The starting design was an 80-residue minibinder directed against cytokinin riboside 5'-monophosphate phosphoribohydrolase from Ignavigranum ruoffiae.

Target sequence: MNIAVYCGSKIGLNPKFSQAAKDLGSWLAQNKHTLIYGGASHGLMGLVADACLQAGGNVIGVATYEIHNMEHWHQGLNQLITVDTLSQRKGVMSEQADAYIALPGGPGTLEEIVEMISWARVQLHHKPCLILNIDHYYDALQKLLTSMVEQEFILASNLQLVHLVNTIADLDEYI

Starting binder sequence: RVVIQQNLAGVLFTFIIEDDPDDEDAVPTATAYDADGNEVPIGEQGLTFEETSRIGDRFTFLISYRGDSFEQRYLRERRR

This is the structural model for those sequences.
Amino acid sequence: MNIAVYCGSKIGLNPKFSQAAKDLGSWLAQNKHTLIYGGASHGLMGLVADACLQAGGNVIGVATYEIHNMEHWHQGLNQLITVDTLSQRKGVMSEQADAYIALPGGPGTLEEIVEMISWARVQLHHKPCLILNIDHYYDALQKLLTSMVEQEFILASNLQLVHLVNTIADLDEYI
Amino acid sequence: RVVIQQNLAGVLFTFIIEDDPDDEDAVPTATAYDADGNEVPIGEQGLTFEETSRIGDRFTFLISYRGDSFEQRYLRERRR
């Protein structure tokens, strides 16, 4: 399968984040999945891509000319897709993928995974959306999703469109 | 449109897949360049570009060169 991974352009301070990125990259290669990611050579993005390539996996980067100049994109990728805008980058990543996984990251990571959950809710796609809740990083997001149901902004059945899991091994249940 | 750098059979190609500016219903087309920037015409030297599926504006193309290949998904953009 082609799997989009959304994650931070930095590594964070918790060493479990870096380890999860490496383990995910290895897991993707071992299961013969193709990694679709933002093309960066650094941060959690770089760690996932490096681990996937080191384990013999296939990696596709999706970059813009303006944000990921040629000096910052990963030089070892199997394929690089370049687009003009961030909106097009998200669209290409989502279209290329059969499933979506979020690792820890900032607002951009959140925007990316929540957009896929939102599109699943309105039936624009039927692809799995997963969040690796490493060391409780996404507990606040889970609480917010529950609050959305409690306030009747979404149906309780809509919570089944996203899967928060704690370990890389738990991905086997959904992908 | 997208610009794709991909190795096929030891050649680093640059592919440009784009919509027809004059016909929003046209099948997207590809142009290929070698590592030196020279155009490699589709249909020559074993280079092929073939639609393998379509659902609305969502295309899957198979790009092949001398026994090597990859599939490329493409979303045709509409002018509103």
């Amino acid at each position: 399968m082609n799997i989009a991974v959304y994650c931070g352009s930095k590594i964070g301070l918790n060493p479990k984040f870096s380890q999860a990125a490496k383990d995910l990259g290895s897991w993707l290669a071992q299961n013969k999945h193709t990694l679709i990611y933002g093309g960066a050579s650094h941060g959690l993005m770089g760690l996932v891509a490096d681990a996937c390539l080191q384990a013999g996996g296939n990696v596709i980067g999706v970059a813009t000319y303006e944000i990921h100049n040629m000096e910052h994109w990963h030089q070892g990728l199997n394929q690089l897709i370049t687009v003009d805008t961030l909106s097009q980058r998200k669209g290409v990543m989502s279209e290329q993928a059969d499933a979506y996984i979020a690792l820890p990251g900032g607002p951009g990571t959140l925007e990316e995974i929540v957009e896929m959950i939102s599109w699943a809710r309105v039936q624009l796609h039927h692809k799995p959306c997963l969040i690796l809740n490493i060391d409780h990083y996404y507990d606040a997001l889970q609480k917010l999703l529950t609050s959305m149901v409690e306030q009747e902004f979404i149906l309780a059945s809509n919570l089944q469109l996203v899967h928060l899991v704690n370990t890389i091994a738990d991905l086997d249940e959904y992908i | 449109r997208v610009v794709i750098q991909q190795n096929l059979a030891g050649v680093l190609f640059t592919f440009i897949i784009e919509d027809d500016p004059d016909d929003e219903d046209a099948v997207p087309t590809a142009t290929a360049y070698d590592a030196d920037g020279n155009e490699v015409p589709i249909g020559e030297q074993g280079l092929t570009f073939e639609e393998t599926s379509r659902i609305g504006d969502r295309f899957t193309f198979l790009i092949s060169y001398r026994g090597d290949s990859f599939e490329q998904r493409y979303l045709r953009e509409r002018r509103r």

The binder's first strand lay along a target strand, with Val3 and Gln5 forming backbone hydrogen bonds to target Thr82 and Leu80. Binder Val2, Ile4 and Gln6 covered target Ile81 and Gln79. From the fifth and sixth strands, Arg58, Gln72 and Arg73 reached a helix end bearing target Glu95 and Gln96. All structures and binding outcomes were computed, and none was measured. Each variant carried one binder mutation and was compared with the template, the best design up to that point.

The first variant had glutamate in place of Arg73. This sixth-strand arginine had formed a salt bridge with target Asp98 and hydrogen bonds to the backbone of Glu95 and Gln96, while lying near the like-charged Lys127. Following the mutation, the target was predicted to be bound far worse than by the template. No reliable pose emerged. A carboxylate would probably be repelled by Asp98, and it cannot donate hydrogen bonds to backbone carbonyls.

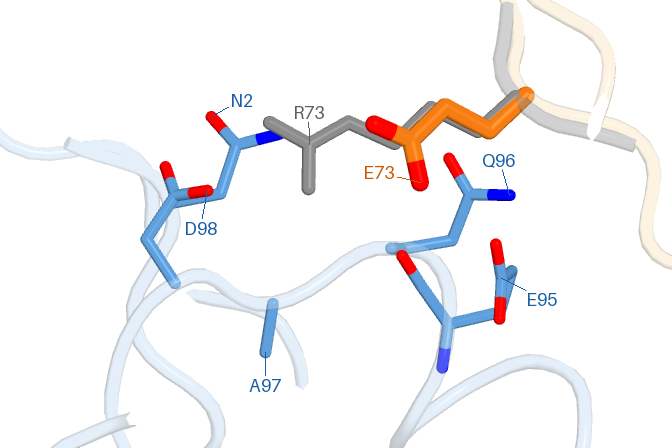
Glutamate in place of Arg73, laid onto the earlier pose near target Glu95, Gln96 and Asp98, with the old side chain gray, the new one orange and target residues blue. Here and below, any dashes link polar atoms that lie close in one sampled model; a bond that most other predictions lack is treated as absent in the text.

Tyrosine was placed in the first strand instead of Gln5, whose backbone had paired with target Leu80. This variant was expected to bind less tightly than the template. It could not be positioned with confidence. Since tyrosine offers the same backbone groups, its bulky ring may have hindered the pairing.

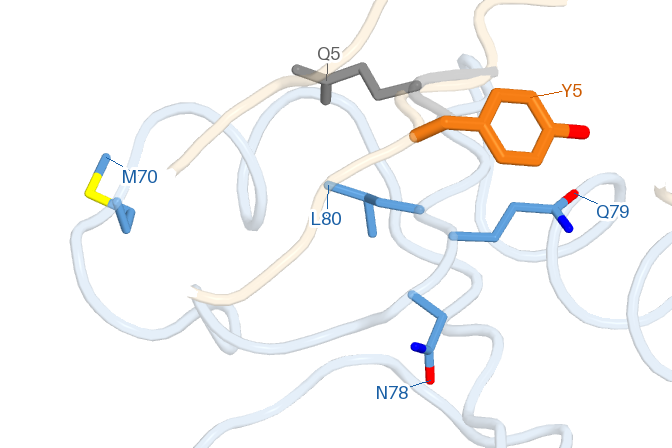
Tyrosine in place of Gln5, with target Met70, Gln79 and Leu80.

Arginine took the place of Ile4, which had rested against target Gln79 and Ile81. Predicted affinity was far lower than the template's. The binding mode became uncertain, plausibly because a long, charged side chain was ill suited to covering the hydrophobic Ile81.

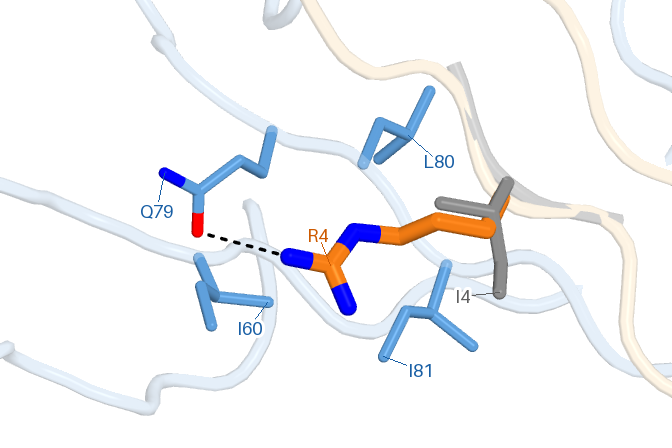
Arginine in place of Ile4, with target Ile60, Gln79 and Ile81.

Methionine was introduced in place of Gln6, which had both touched and hydrogen-bonded to target Gln79. With this mutation, the target was predicted to be bound better, and the variant became the template. Met6 still lay against Gln79. Elsewhere in the binder, Phe70 settled onto target Ile60 and Gln79, and the Glu71 backbone bonded to target Gln96, while Ile4 and Gln72 lost their contacts with Gln79. A flexible, nonpolar side chain may have let the sixth strand seat more favorably.

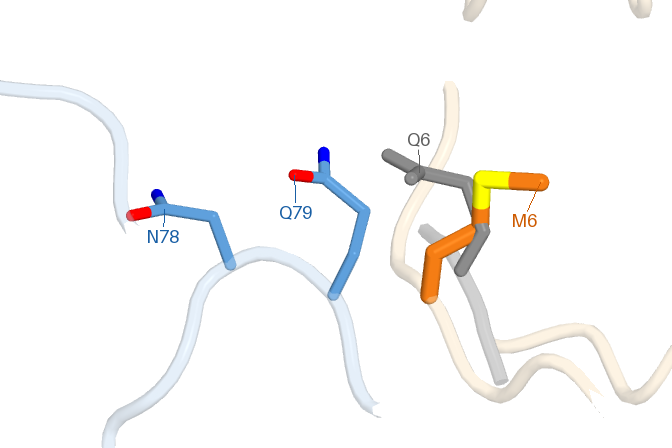
Methionine in place of Gln6, with target Asn78 and Gln79.

The next variant had methionine in place of Leu75, a sixth-strand residue without stable target contacts. It was expected to bind about as well as the template, which was retained. Met75 only grazed target Glu95, apparently too lightly to matter.

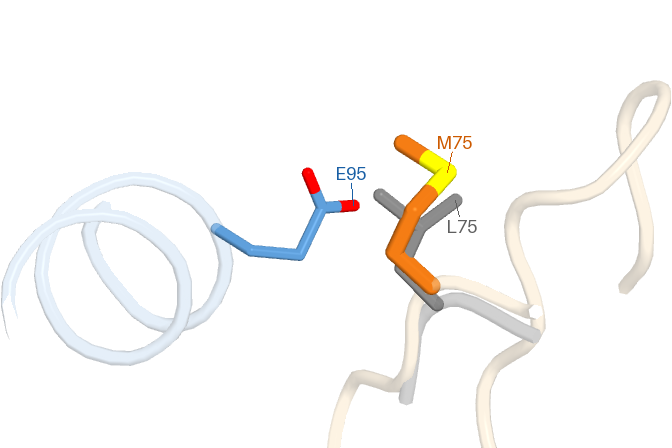
Methionine in place of Leu75, with target Glu95.

Tyrosine was tried in place of Met6, which had leaned on target Gln79. Computed affinity was lower than the template's. Tyr6 also met Gln79, and binder Ile4 and Gln72 regained their contacts with it. However, binder Phe70 left target Ile60, and the hydrogen bonds from Glu71 to target Gln96 and from Arg73 to target Ala97 disappeared. The rigid ring seemed to undo the arrangement that methionine had allowed.

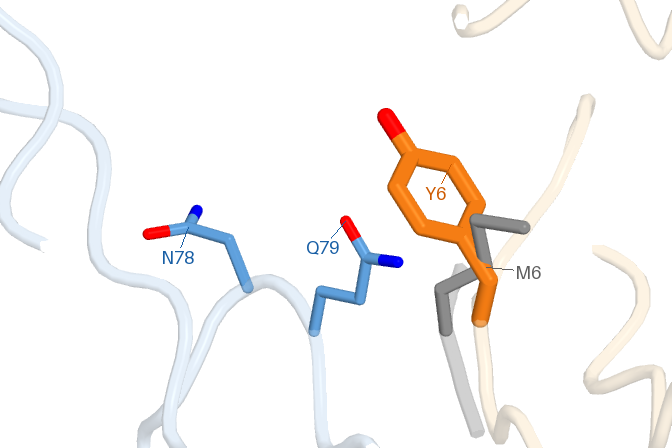
Tyrosine in place of Met6, with target Asn78 and Gln79.

Alanine replaced the N-terminal Arg1, which had only brushed target Tyr65, Val83 and Asp84. After this mutation, the target was predicted to be bound worse than by the template. Ala1 skimmed target Thr82, Val83 and Asp84; binder Val2 lost its contact with target Ile81, and Leu75 gained one with target Glu95. Loss of a positive charge near Asp84 may have contributed, although no salt bridge had been evident.

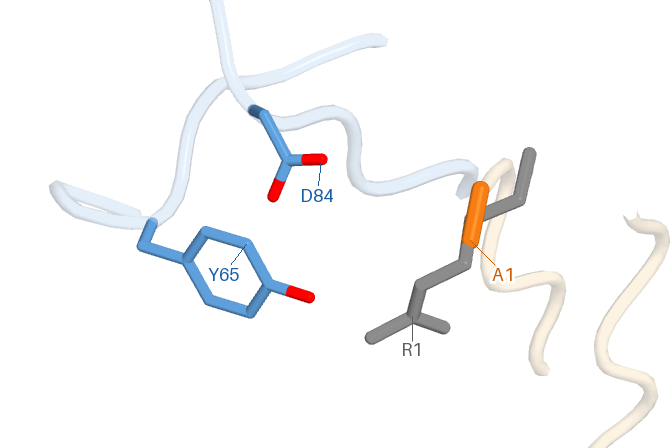
Alanine in place of Arg1, with target Tyr65 and Asp84.

Histidine was put in place of Phe70, whose ring had extended from the sixth strand over target Ile60 and Gln79. The variant was expected to bind less tightly than the template. His70 made only glancing contact with target Ile60, Gln79 and Gln96, suggesting that a smaller, more polar ring covered this patch poorly.

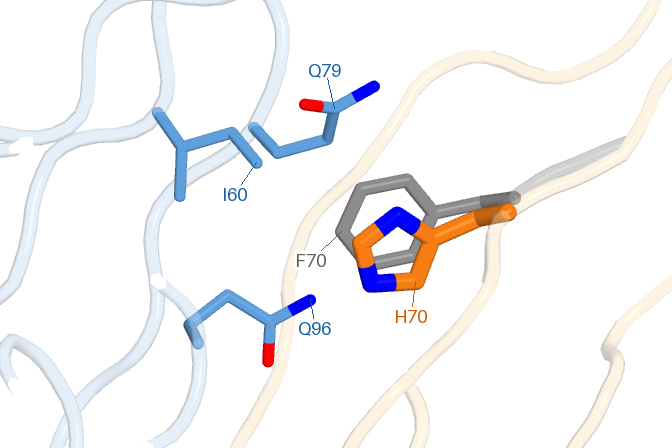
Histidine in place of Phe70, with target Ile60, Gln79 and Gln96.

Glutamine was substituted for Arg73, which in this template had bonded to the backbone of target Glu95, Gln96 and Ala97 and paired with Asp98. Predicted affinity was far below the template's. As with glutamate, no dependable pose was found. Because a neutral residue also fared badly, repulsion alone was an unlikely explanation; arginine's reach, positive charge and hydrogen-bond donors probably mattered.

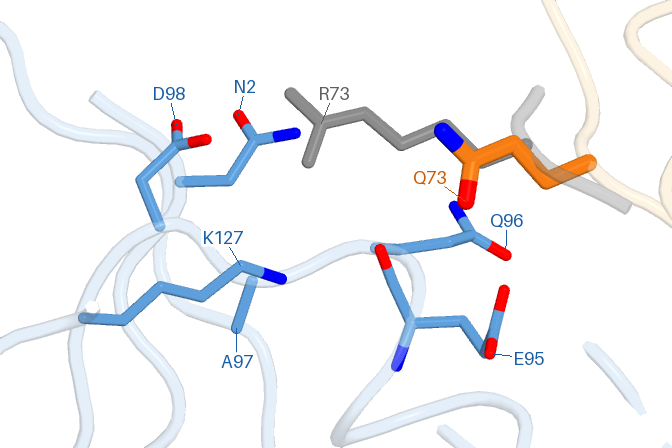
Glutamine in place of Arg73, with target Glu95, Gln96, Ala97 and Asp98.

Phenylalanine took the place of Leu12, a second-strand residue that had made no lasting contact with the target. Following this mutation, the target was predicted to be bound better, and the variant became the template. Phe12 made no lasting contact either, so the interface did not explain the gain. An effect on the binder's own packing was possible.

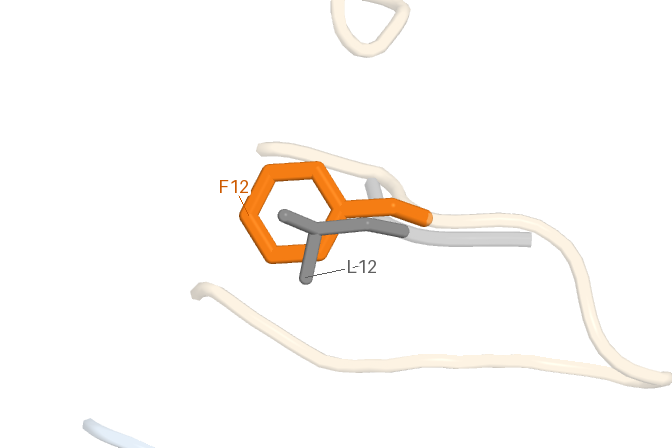
Phenylalanine in place of Leu12, with no target residue close enough to be drawn.

Proline was placed in a binder loop instead of Val27, which had no persistent target contact. The variant was expected to bind about as well as the template and was not carried forward. Pro27 also stayed clear of the target, and the loop apparently tolerated its restricted backbone.

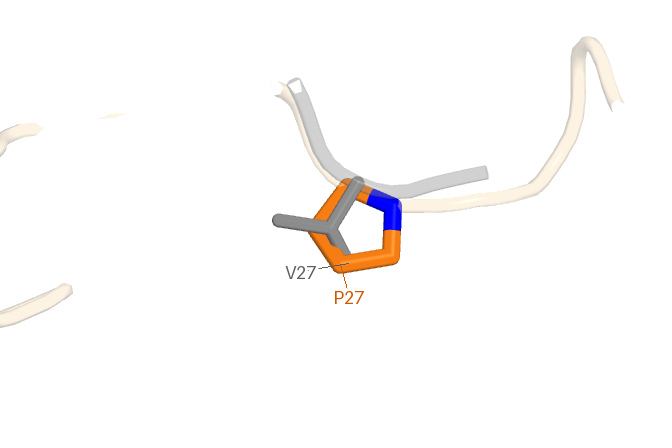
Proline in place of Val27, with no target residue close enough to be drawn.

Methionine in place of Leu75 was then tested on the Phe12 template, where the leucine still lacked stable target contacts. Computed affinity was similar to the template's, and leucine was kept. Met75 again just reached target Glu95, so exchanging these nonpolar residues seemed to add little.

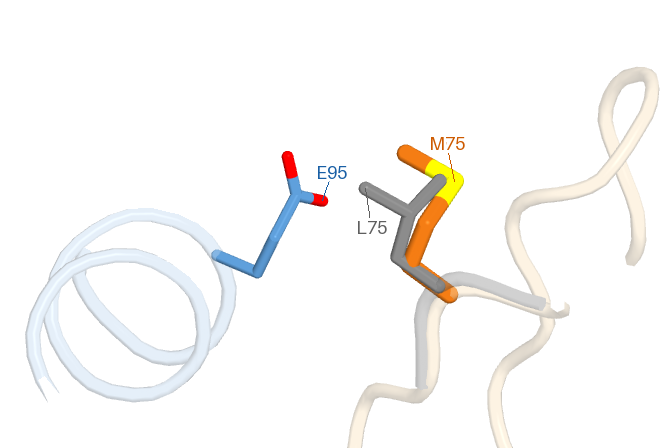
Methionine in place of Leu75, with target Glu95.

Asparagine was introduced in place of Phe70, which had covered target Ile60 and Gln79. With this mutation, the target was predicted to be bound far worse than by the template. Asn70 hydrogen-bonded to Gln79, and binder Ile4 and Gln72 recovered their contacts with that residue, but the packing on Ile60 and the bond from binder Glu71 to target Gln96 were lost. Together with the histidine result, this suggested that nonpolar surface was worth more here than an added hydrogen bond.

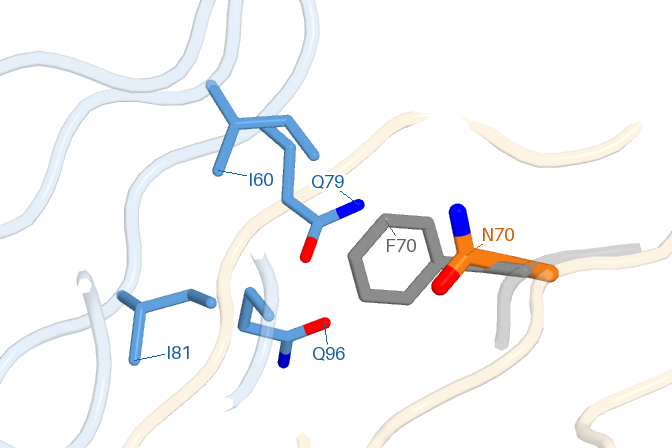
Asparagine in place of Phe70, with target Ile60, Gln79, Ile81 and Gln96.

Phenylalanine replaced Gln72, which had hydrogen-bonded from the sixth strand to target Gln96. This variant was expected to bind more tightly, and it became the template. Phe72 lay against target Ile81, which binder Val2 no longer touched. The Arg1 backbone gained a bond to target Asp84 and Leu75 met target Glu95, while Arg73 lost its bond to target Ala97. Burying Ile81 under an aromatic ring probably outweighed the lost polar contacts.

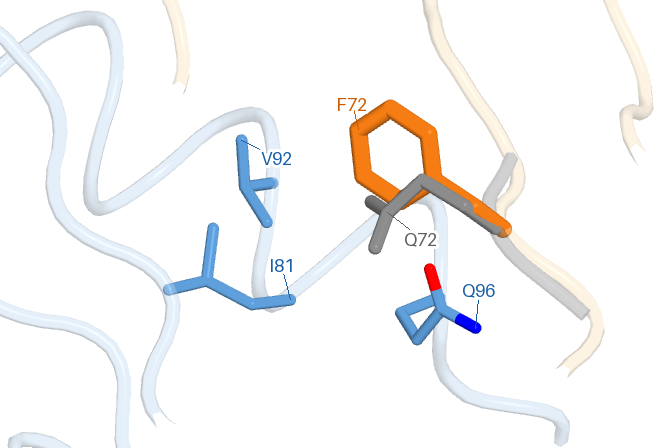
Phenylalanine in place of Gln72, with target Ile81, Val92 and Gln96.

Methionine was tried in place of Val3, whose backbone had paired with target Thr82. Predicted affinity was similar to the template's, and valine was retained. Met3 preserved the pairing and added side-chain contact with target Tyr65 and Thr82. That contact brought no evident benefit, suggesting that this position contributed mainly through its backbone.

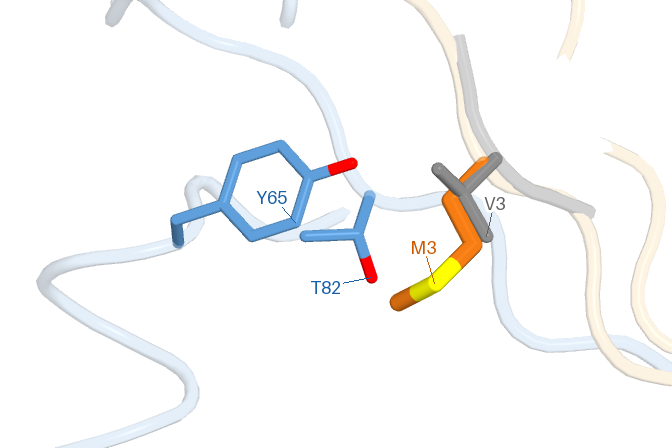
Methionine in place of Val3, with target Tyr65 and Thr82.

Serine was put in place of Gln5, the backbone partner of target Leu80. Following this mutation, the target was predicted to be bound about as well as by the template, which stayed unchanged. Ser5 kept the backbone hydrogen bond. The glutamine side chain thus appeared dispensable, consistent with bulk having been the difficulty with tyrosine.

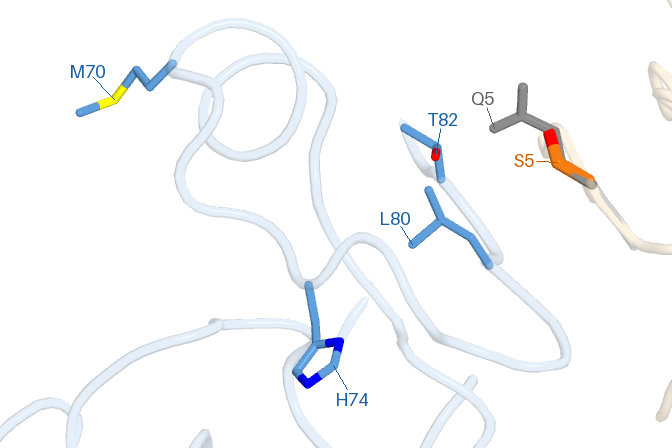
Serine in place of Gln5, with target Met70, His74, Leu80 and Thr82.

The best design overall carried methionine in place of Gln6, phenylalanine in place of Leu12 and phenylalanine in place of Gln72. It was predicted to bind far better than the starting design, and its interface was modelled with confidence.

Final binder sequence: RVVIQMNLAGVFFTFIIEDDPDDEDAVPTATAYDADGNEVPIGEQGLTFEETSRIGDRFTFLISYRGDSFEFRYLRERRR

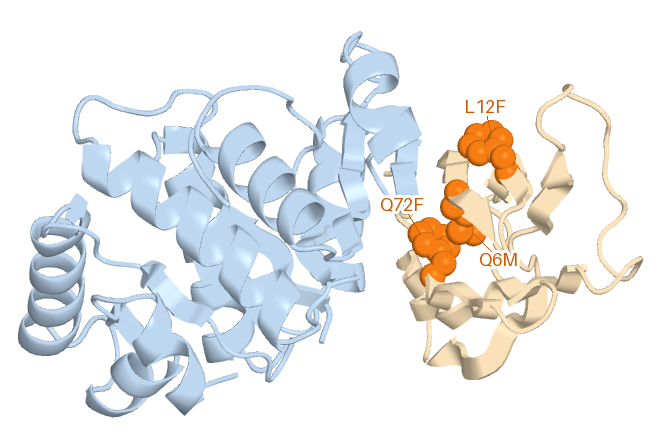
The final complex, with the target pale blue, the binder pale orange and side chains that differ from the start as orange spheres.

Overall, the predictions favored a binder that paired with target Leu80 and Thr82 through the backbone of positions 5 and 3, with glutamine or serine at 5 and valine or methionine at 3. Beside this pairing they favored nonpolar side chains: Ile4 and Phe72 on target Ile81, Phe70 on target Ile60 and Gln79, and a flexible Met6 on Gln79. They strongly favored arginine at 73, bridging target Asp98 and the nearby helix end. Binder Arg58 paired with target Glu95 but was never varied. Arg1 was preferred to alanine and Phe12 to leucine, for less certain reasons. The choices to avoid, according to these predictions, were glutamate or glutamine at 73, arginine at 4, smaller polar residues at 70, and tyrosine at 5 or 6.